Designing a minibinder for a YdeI/OmpD-like protein

The target is a bacteriocin resistance YdeI/OmpD-like protein from Sphingobacterium, possibly a single domain of it: MEKVNDYKEYRFQAVLQLIGINPYVEIPPPILLAICNDAKRSKGPIPIVGTINQQPYQQTLLKYKGIWRLYINISMLPKSPQRIGELLEITIAVDPRDRTVPIHPAFEEMLQQDTIAFASYTQQSPSLKKEINRYLHTAKKKETLVKNIALAMGFLKGENRFIGRDPIKRN

The starting binder has 64 residues: NEEAEREEAMRRFAATLGLTLSQGKRLVARVLRRIAERRAERAARGEPDADDSDEDFGDVELDQ

In silico complex, binder last:
């Protein structure tokens, strides 16, 4: 049974601003730091969820030329381009959907057949387990999936690199 | 016995892919051979182990 969002929710007020034709808000630096720490990222897109004036939204937090912005489109705030200057009540948390990736069934079957790989897998962080399974679910051809499973098994047993990471050390 | 258990394990794995035992054996053998070939090529050139997860095996030609 999968859990709904375990990430901390942060609350702040911000004035809706305009950059070019794009409405956005700035995020207070302490909250921004906390979000980055929760997502374990200092750059690149961070998927987020929350509310604006109690209305739910999903969005991606973006850093561009060193500046993080929360862009506010009309699905998040009706008529947002016409509402510049409004003070908004905002909540924000890392989007949990990237966190709860199911184990790939073919990979699970292979793990059950290899006690060394299985023991290694169960000792890995939830974040690493998610990263492995997210990658396995991207395969569109059976050859690619089998290749990635073989590499994941070897990675867990310390035999090869996988997904940009050095092999897991055996103990 | 161990060979019967290995065969049944392959049958279960192949089933997760929608394949028969025979199809699964052939697919796995081809993939493992390709992985081994790439590693041998790198070793012959004195290159360090690489991260093969970025390679697209979807273009691998079938032997005829």
């Amino acid at each position: 049974m999968e859990k709904v969002n375990d990430y901390k929710e942060y609350r702040f007020q911000a004035v809706l601003q305009l950059i070019g034709i794009n409405p956005y808000v700035e995020i207070p630096p302490p909250i921004l730091l906390a979000i980055c720490n929760d997502a374990k990222r200092s750059k690149g897109p961070i998927p987020i969820v929350g509310t604006i004036n109690q209305q739910p939204y999903q969005q991606t937090l973006l850093k561009y030329k060193g500046i993080w912005r929360l862009y506010i489109n009309i699905s998040m705030l009706p008529k947002s381009p016409q509402r510049i200057g409004e003070l908004l009540e905002i909540t924000i948390a890392v989007d949990p959907r990237d966190r709860t990736v199911p184990i790939h069934p073919a990979f699970e079957e292979m793990l059950q057949q290899d006690t060394i790989a299985f023991a290694s897998y169960t000792q890995q962080s939830p974040s690493l387990k998610k990263e492995i399974n997210r990658y396995l679910h991207t395969a569109k051809k059976k050859e690619t999936l089998v290749k990635n499973i073989a590499l994941a098994m070897g990675f867990l047993k310390g035999e090869n690199r996988f997904i940009g990471r050095d092999p897991i050390k055996r103990n | 016995n161990e060979e019967a258990e290995r065969e049944e394990a392959m049958r279960r794995f192949a089933a997760t892919l929608g394949l028969t035992l025979s199809q699964g054996k052939r697919l796995v053998a081809r993939v493992l051979r390709r992985i081994a070939e790439r590693r041998a090529e790198r070793a012959a050139r004195g290159e360090p182990d690489a991260d093969d997860s970025d390679e697209d095996f979807g273009d691998v030609e079938l032997d005829q």

The site includes the target's helical stretches from Pro105 to Gln113 and Lys142 to Leu151, along with Tyr135 and the loop from Arg161 to Gly164. The binder meets it with two helices and an acidic tail. Every structure and binding change here is a computed prediction, not an observation. Each design edits the best so far, the incumbent, and is compared with it.

Do threonine 16 to arginine, leucine 27 to phenylalanine and phenylalanine 57 to tyrosine together strengthen, weaken or preserve binding? They weaken it greatly, by this estimate. Arg16 and Tyr57 keep their predecessors' partners, but Phe27, in the binder's second helix, touches the target's Lys142 and Glu143 without reaching Val146. A rigid ring may fit less well than leucine, though the other edits could share the blame.

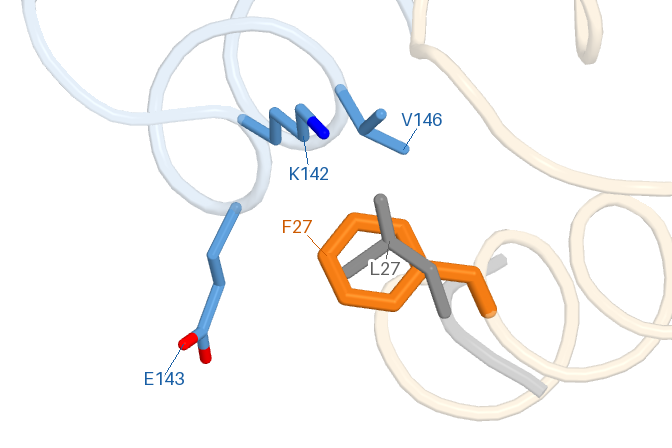
Leucine 27 to phenylalanine near the target's Lys142, Glu143 and Val146, with the old side chain gray, the new one orange and target residues blue. Here and below, any dashes link polar atoms that lie close in one sampled model; the text counts only contacts that most of the models share.

Is binding preserved with phenylalanine 13 to aspartate, leucine 17 to tryptophan and aspartate 54 to glutamate? No, it is predicted to fall sharply, with no reliable placement of the binder. In the incumbent's first helix, Phe13 lies against the target's Ala106, Glu109, Met110, Val146 and Ile149, and Leu17 against Leu145. Charge on this mostly oily patch and bulk beside it are likelier culprits than the edit at tail residue 54, which only grazes the target.

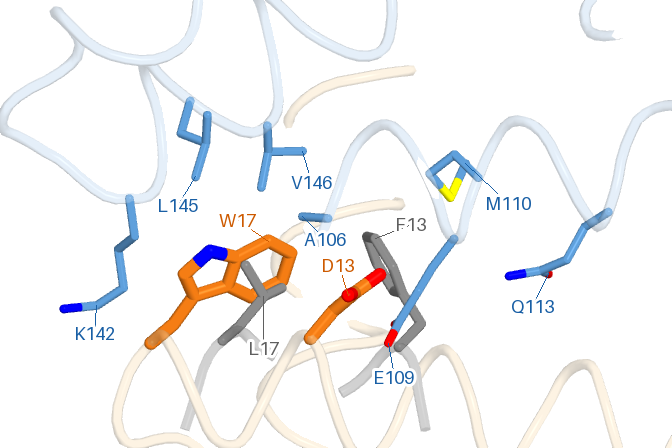
Phenylalanine 13 to aspartate and leucine 17 to tryptophan, with target residues including Met110, Leu145 and Val146.

Does pairing alanine 9 to valine with leucine 17 to asparagine help or hurt? It hurts badly in the prediction, leaving no convincing complex. Ala9 sits against the target's Gln113, where branched valine may crowd, and polar asparagine is a poor substitute for leucine against the target's Leu145. Either could be responsible.

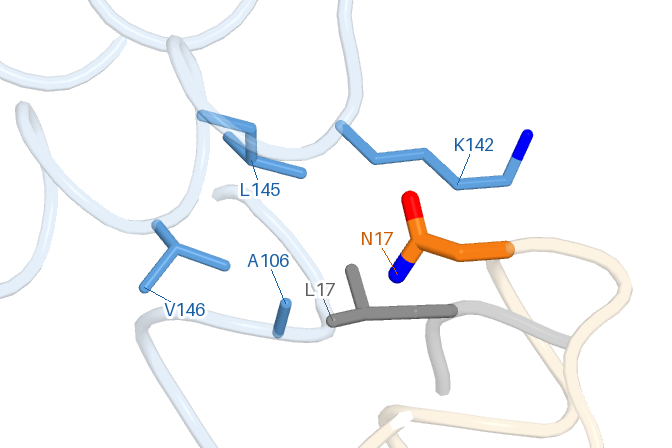
Leucine 17 to asparagine near the target's Lys142, Leu145 and Val146.

Do leucine 27 to proline and glutamate 55 to aspartate damage the interface? Yes, predicted binding suffers severely, and the binder's position becomes uncertain. Proline can disrupt a helix, here just where Leu27 covers the target's Val146. Tail residue 55 hydrogen-bonds to the target's Lys147 through its backbone, so its edit seems the milder one.

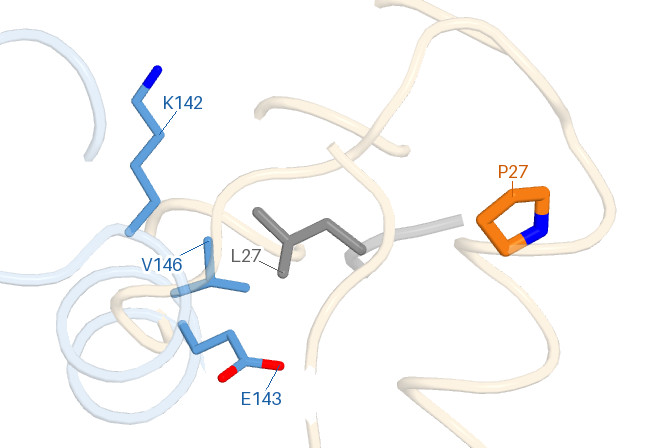
Leucine 27 to proline, laid onto the earlier pose, with the target's Lys142, Glu143 and Val146.

What is your estimate for leucine 19 to tryptophan with leucine 32 to methionine? Binding is predicted to be much weaker. In the loop between the binder's helices, Trp19 keeps leucine's contact with the target's Lys142 and adds Val146, while residue 32 still only brushes Ala150. The binder's Phe13 loses touch with Glu109, but these small shifts do not explain so large a drop.

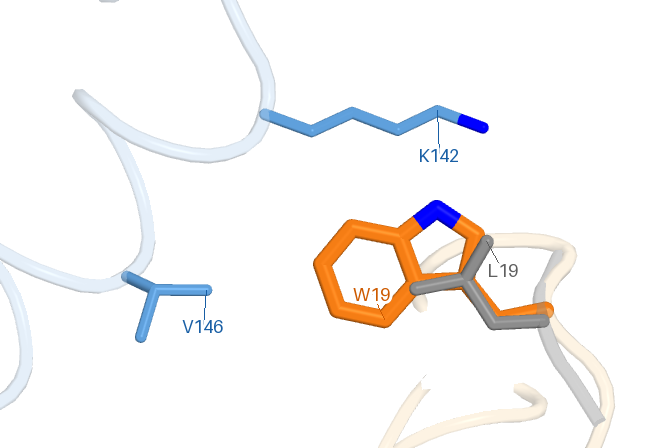
Leucine 19 to tryptophan beside the target's Lys142 and Val146.

Does binding survive threonine 16 to serine and serine 53 to alanine? It is greatly reduced in the prediction. Without threonine's methyl group, Ser16 keeps the target's Ala106 but loses Pro105. In the tail, Ala53 stays against the target's Tyr135 and Phe162 but gives up hydrogen bonds to Lys147 and the Ile163 backbone. Either loss may matter, and a new contact between the binder's Ile35 and the target's Leu151 does not compensate.

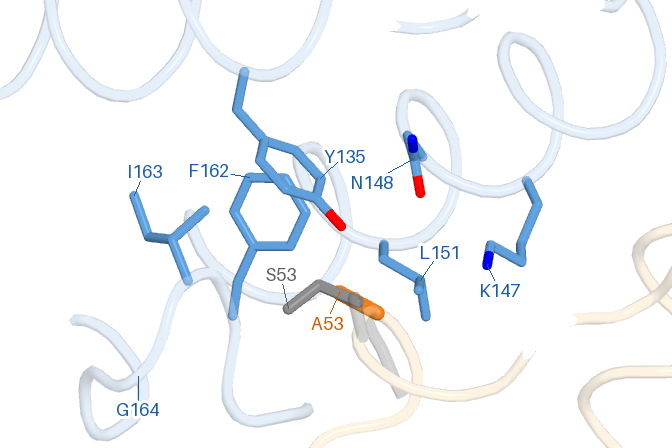
Serine 53 to alanine among target residues including Tyr135, Lys147 and Ile163.

Do phenylalanine 13 to tryptophan, leucine 19 to phenylalanine and leucine 27 to phenylalanine help or hurt? They are predicted to hurt a great deal, and no dependable arrangement emerges. All three enlarge binder side chains already resting on the target helix that carries Lys142 and Val146. The likely lesson is that oily residues must also fit the available space.

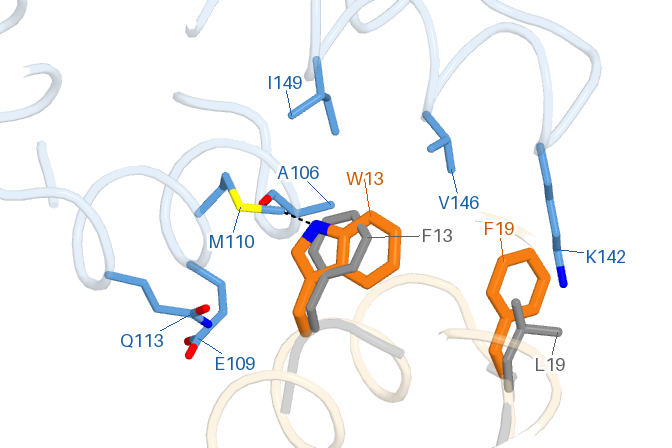
Phenylalanine 13 to tryptophan and leucine 19 to phenylalanine, with target residues including Met110, Lys142 and Val146.

Would serine 53 to arginine with phenylalanine 57 to leucine damage the interface? No, predicted binding holds about level, and the incumbent stays. Arg53 lies against the target's Tyr135 and Ile163, while Leu57 lets go of Lys147. Arginine forfeits the same hydrogen bonds as alanine did, so those bonds appear replaceable, perhaps by the longer side chain's packing.

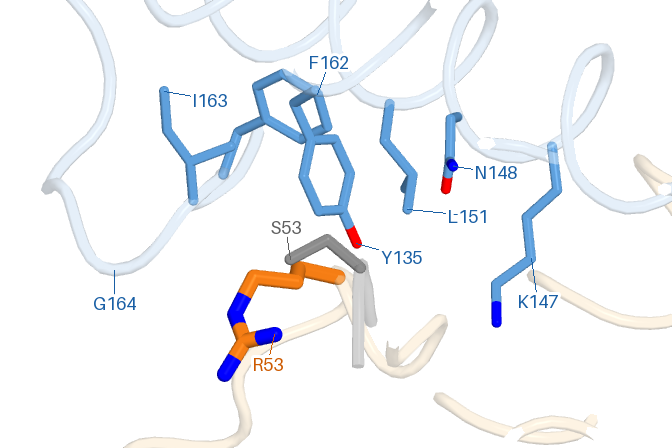
Serine 53 to arginine near the target's Tyr135, Lys147 and Ile163.

Do threonine 16 to tryptophan, serine 53 to tryptophan and phenylalanine 57 to lysine strengthen, weaken or preserve binding? They weaken it, by this estimate. Trp16 adds the target's His104, and Trp53 spreads from Phe162 to Gly164, but Lys57 finds no lasting partner. The binder shifts, and its Ala9 loses a hydrogen bond to Gln113 while its Leu19 leaves Lys142. The rings may gain their contacts at the expense of the overall fit.

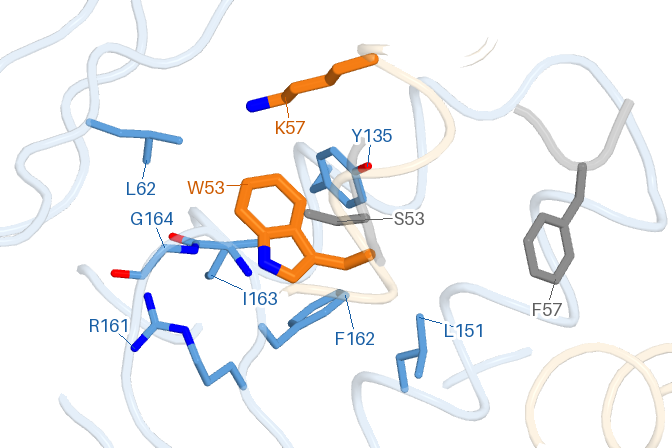
Serine 53 to tryptophan and phenylalanine 57 to lysine, with the old binder laid onto the new pose and target residues including Tyr135 and Phe162.

Is binding preserved with aspartate 52 to proline and phenylalanine 57 to valine? Preserved and improved, says the prediction, so this design becomes the incumbent. Pro52 gives up a backbone hydrogen bond to the target's Lys147, keeps Leu151 and adds Arg161. Val57 touches Glu143 as well as Lys147, and the binder's Asp54 now hydrogen-bonds to Tyr135. Proline may stiffen the tail while compact valine lets it settle, but their contributions cannot be separated.

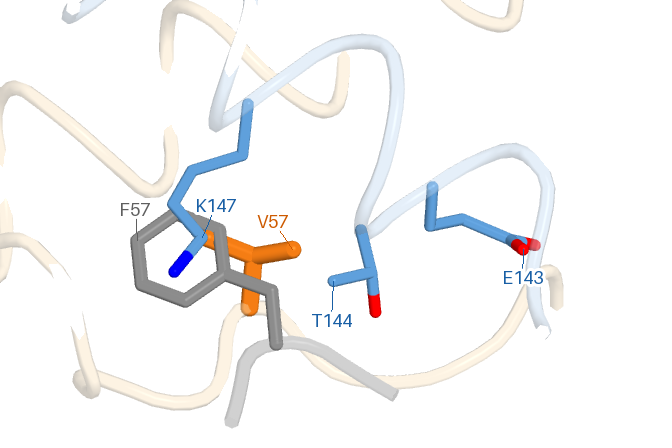
Phenylalanine 57 to valine beside the target's Glu143, Thr144 and Lys147.

Do leucine 17 to aspartate, leucine 32 to alanine and glutamate 55 to glutamine help or hurt? They hurt heavily in the prediction, with no trustworthy docking. In the incumbent, Leu17 and Glu55 hydrogen-bond through their backbones to the target's Lys142 and Lys147, and Leu32 scarcely reaches it. Those contacts leave the result unexplained, though removing two leucines could destabilize the binder's helices.

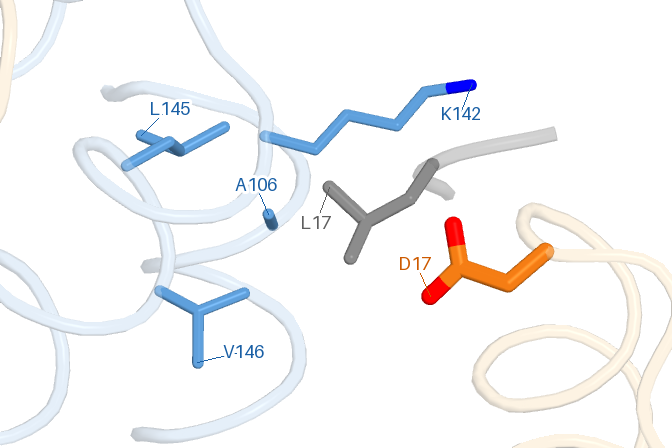
Leucine 17 to aspartate, laid onto the earlier pose, near the target's Lys142, Leu145 and Val146.

Do arginine 12 to glutamate, leucine 17 to methionine and leucine 27 to phenylalanine damage the interface? Yes, predicted binding suffers greatly, and the complex is poorly defined. The binder's Arg12 forms a salt bridge with the target's Glu109, so reversing its charge invites repulsion. Yet the other edits are at positions already changed in poorly scoring designs, so charge cannot be singled out.

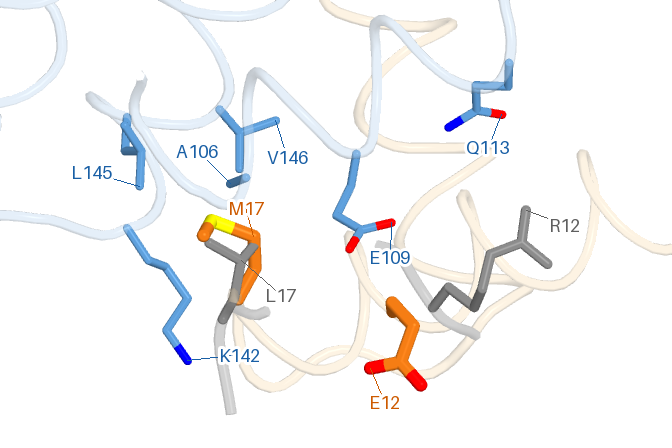
Leucine 17 to methionine and arginine 12 to glutamate, with target residues including Glu109, Lys142 and Leu145.

How would you judge arginine 30 to histidine, isoleucine 35 to methionine and aspartate 59 to glutamate? They strengthen binding, by this estimate, and all three pass into the new incumbent. In the second helix, His30 gives up arginine's salt bridge with the target's Glu143, while Met35 extends beyond Lys147 to Ala150 and Leu151. Glu59 keeps a salt bridge to the target's Lys141 and adds contact with Glu143, and the binder's Asp56 also pairs with Lys141. Flexible methionine plausibly suits this nonpolar patch, though no design tests it alone.

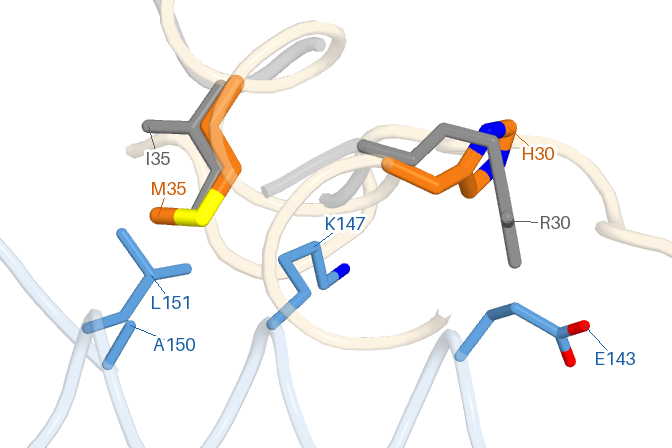
Isoleucine 35 to methionine and arginine 30 to histidine, with the target's Glu143, Lys147, Ala150 and Leu151.

Is binding preserved with phenylalanine 13 to arginine and valine 31 to alanine? No, the predicted loss is large, and the binder has no clear seat. Arginine brings charge to the target's Met110 and Ile149, while alanine shortens a side chain that rests on Glu143, Val146 and Lys147. Both probably compromise the packing around Val146.

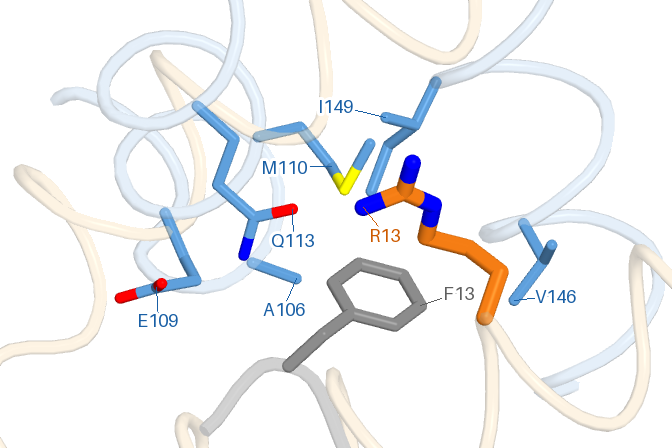
Phenylalanine 13 to arginine, laid onto the earlier pose, with target residues including Met110, Val146 and Ile149.

Do aspartate 49 to glycine and glutamate 59 to alanine help or hurt? Neither, by prediction, and the incumbent stands. Loop residue 49 only skims the target's Arg161 before and after. Ala59 loses the salt bridge with Lys141, which seems dispensable, perhaps because the binder's Asp56 offers another.

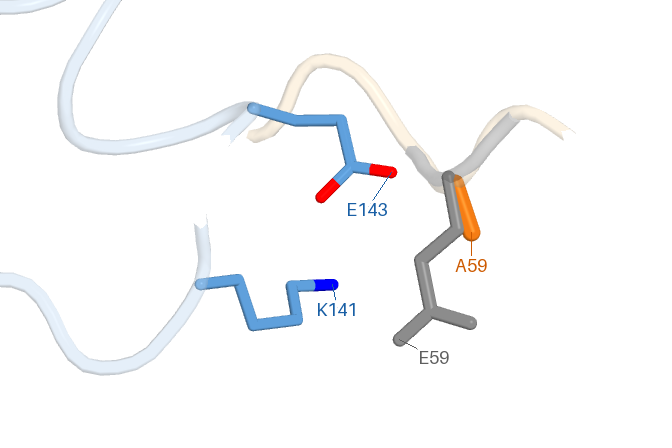
Glutamate 59 to alanine near the target's Lys141 and Glu143.

Would phenylalanine 13 to lysine with valine 28 to alanine damage the interface? Yes, binding is expected to suffer greatly, with no credible bound position. The binder's Val28 makes only glancing contact with the target's Val146, so suspicion falls on trading the ring at 13 for a charge, although Val28 could also support the fold.

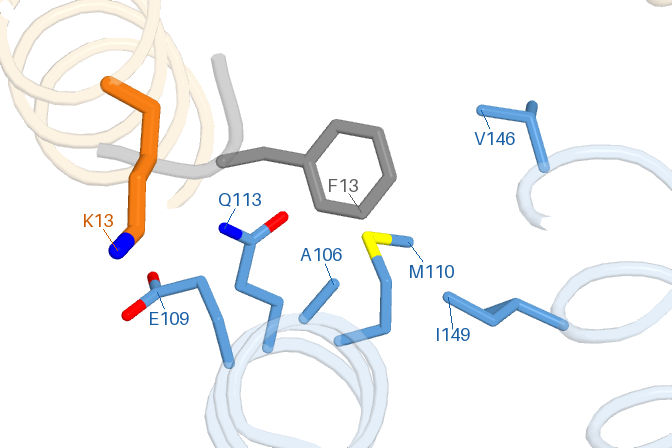
Phenylalanine 13 to lysine, laid onto the earlier pose, with target residues including Ala106, Met110 and Ile149.

The best design carries His30, Met35, Pro52, Val57 and Glu59, and is predicted to bind far better than the start, with a confidently modelled interface: NEEAEREEAMRRFAATLGLTLSQGKRLVAHVLRRMAERRAERAARGEPDADPSDEDVGEVELDQ

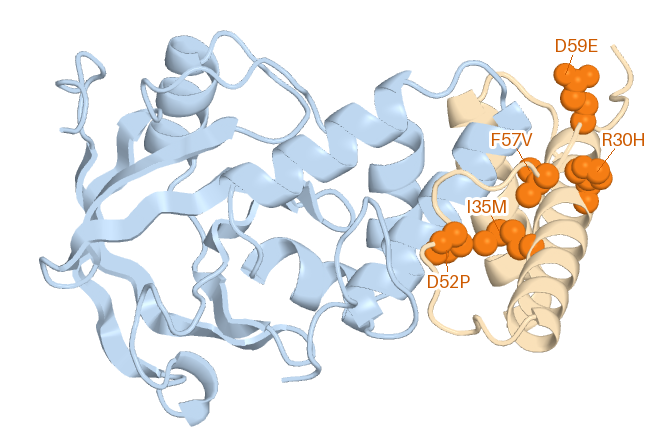
The final complex, with the target pale blue, the binder pale orange and side chains that differ from the start as orange spheres.

What does this target want from a binder? The predictions favor well-fitted nonpolar side chains around the target's Met110, Val146 and Ile149, supplied by the binder's Phe13, Leu27 and Val31, with Leu17 and Leu19 nearby. They favor keeping Arg12 opposite the target's Glu109 and Thr16 against Pro105, and extending Met35 toward Ala150 and Leu151. In the tail, they favor Pro52 and compact Val57, with acidic residues near the target's Lys141, while tolerating some variation at 49, 53 and 59.

They disfavor charge at 13, polar residues at 17, proline within the second helix, and larger rings at 13, 19 or 27. Since every design combines edits, these preferences for individual positions remain inferences.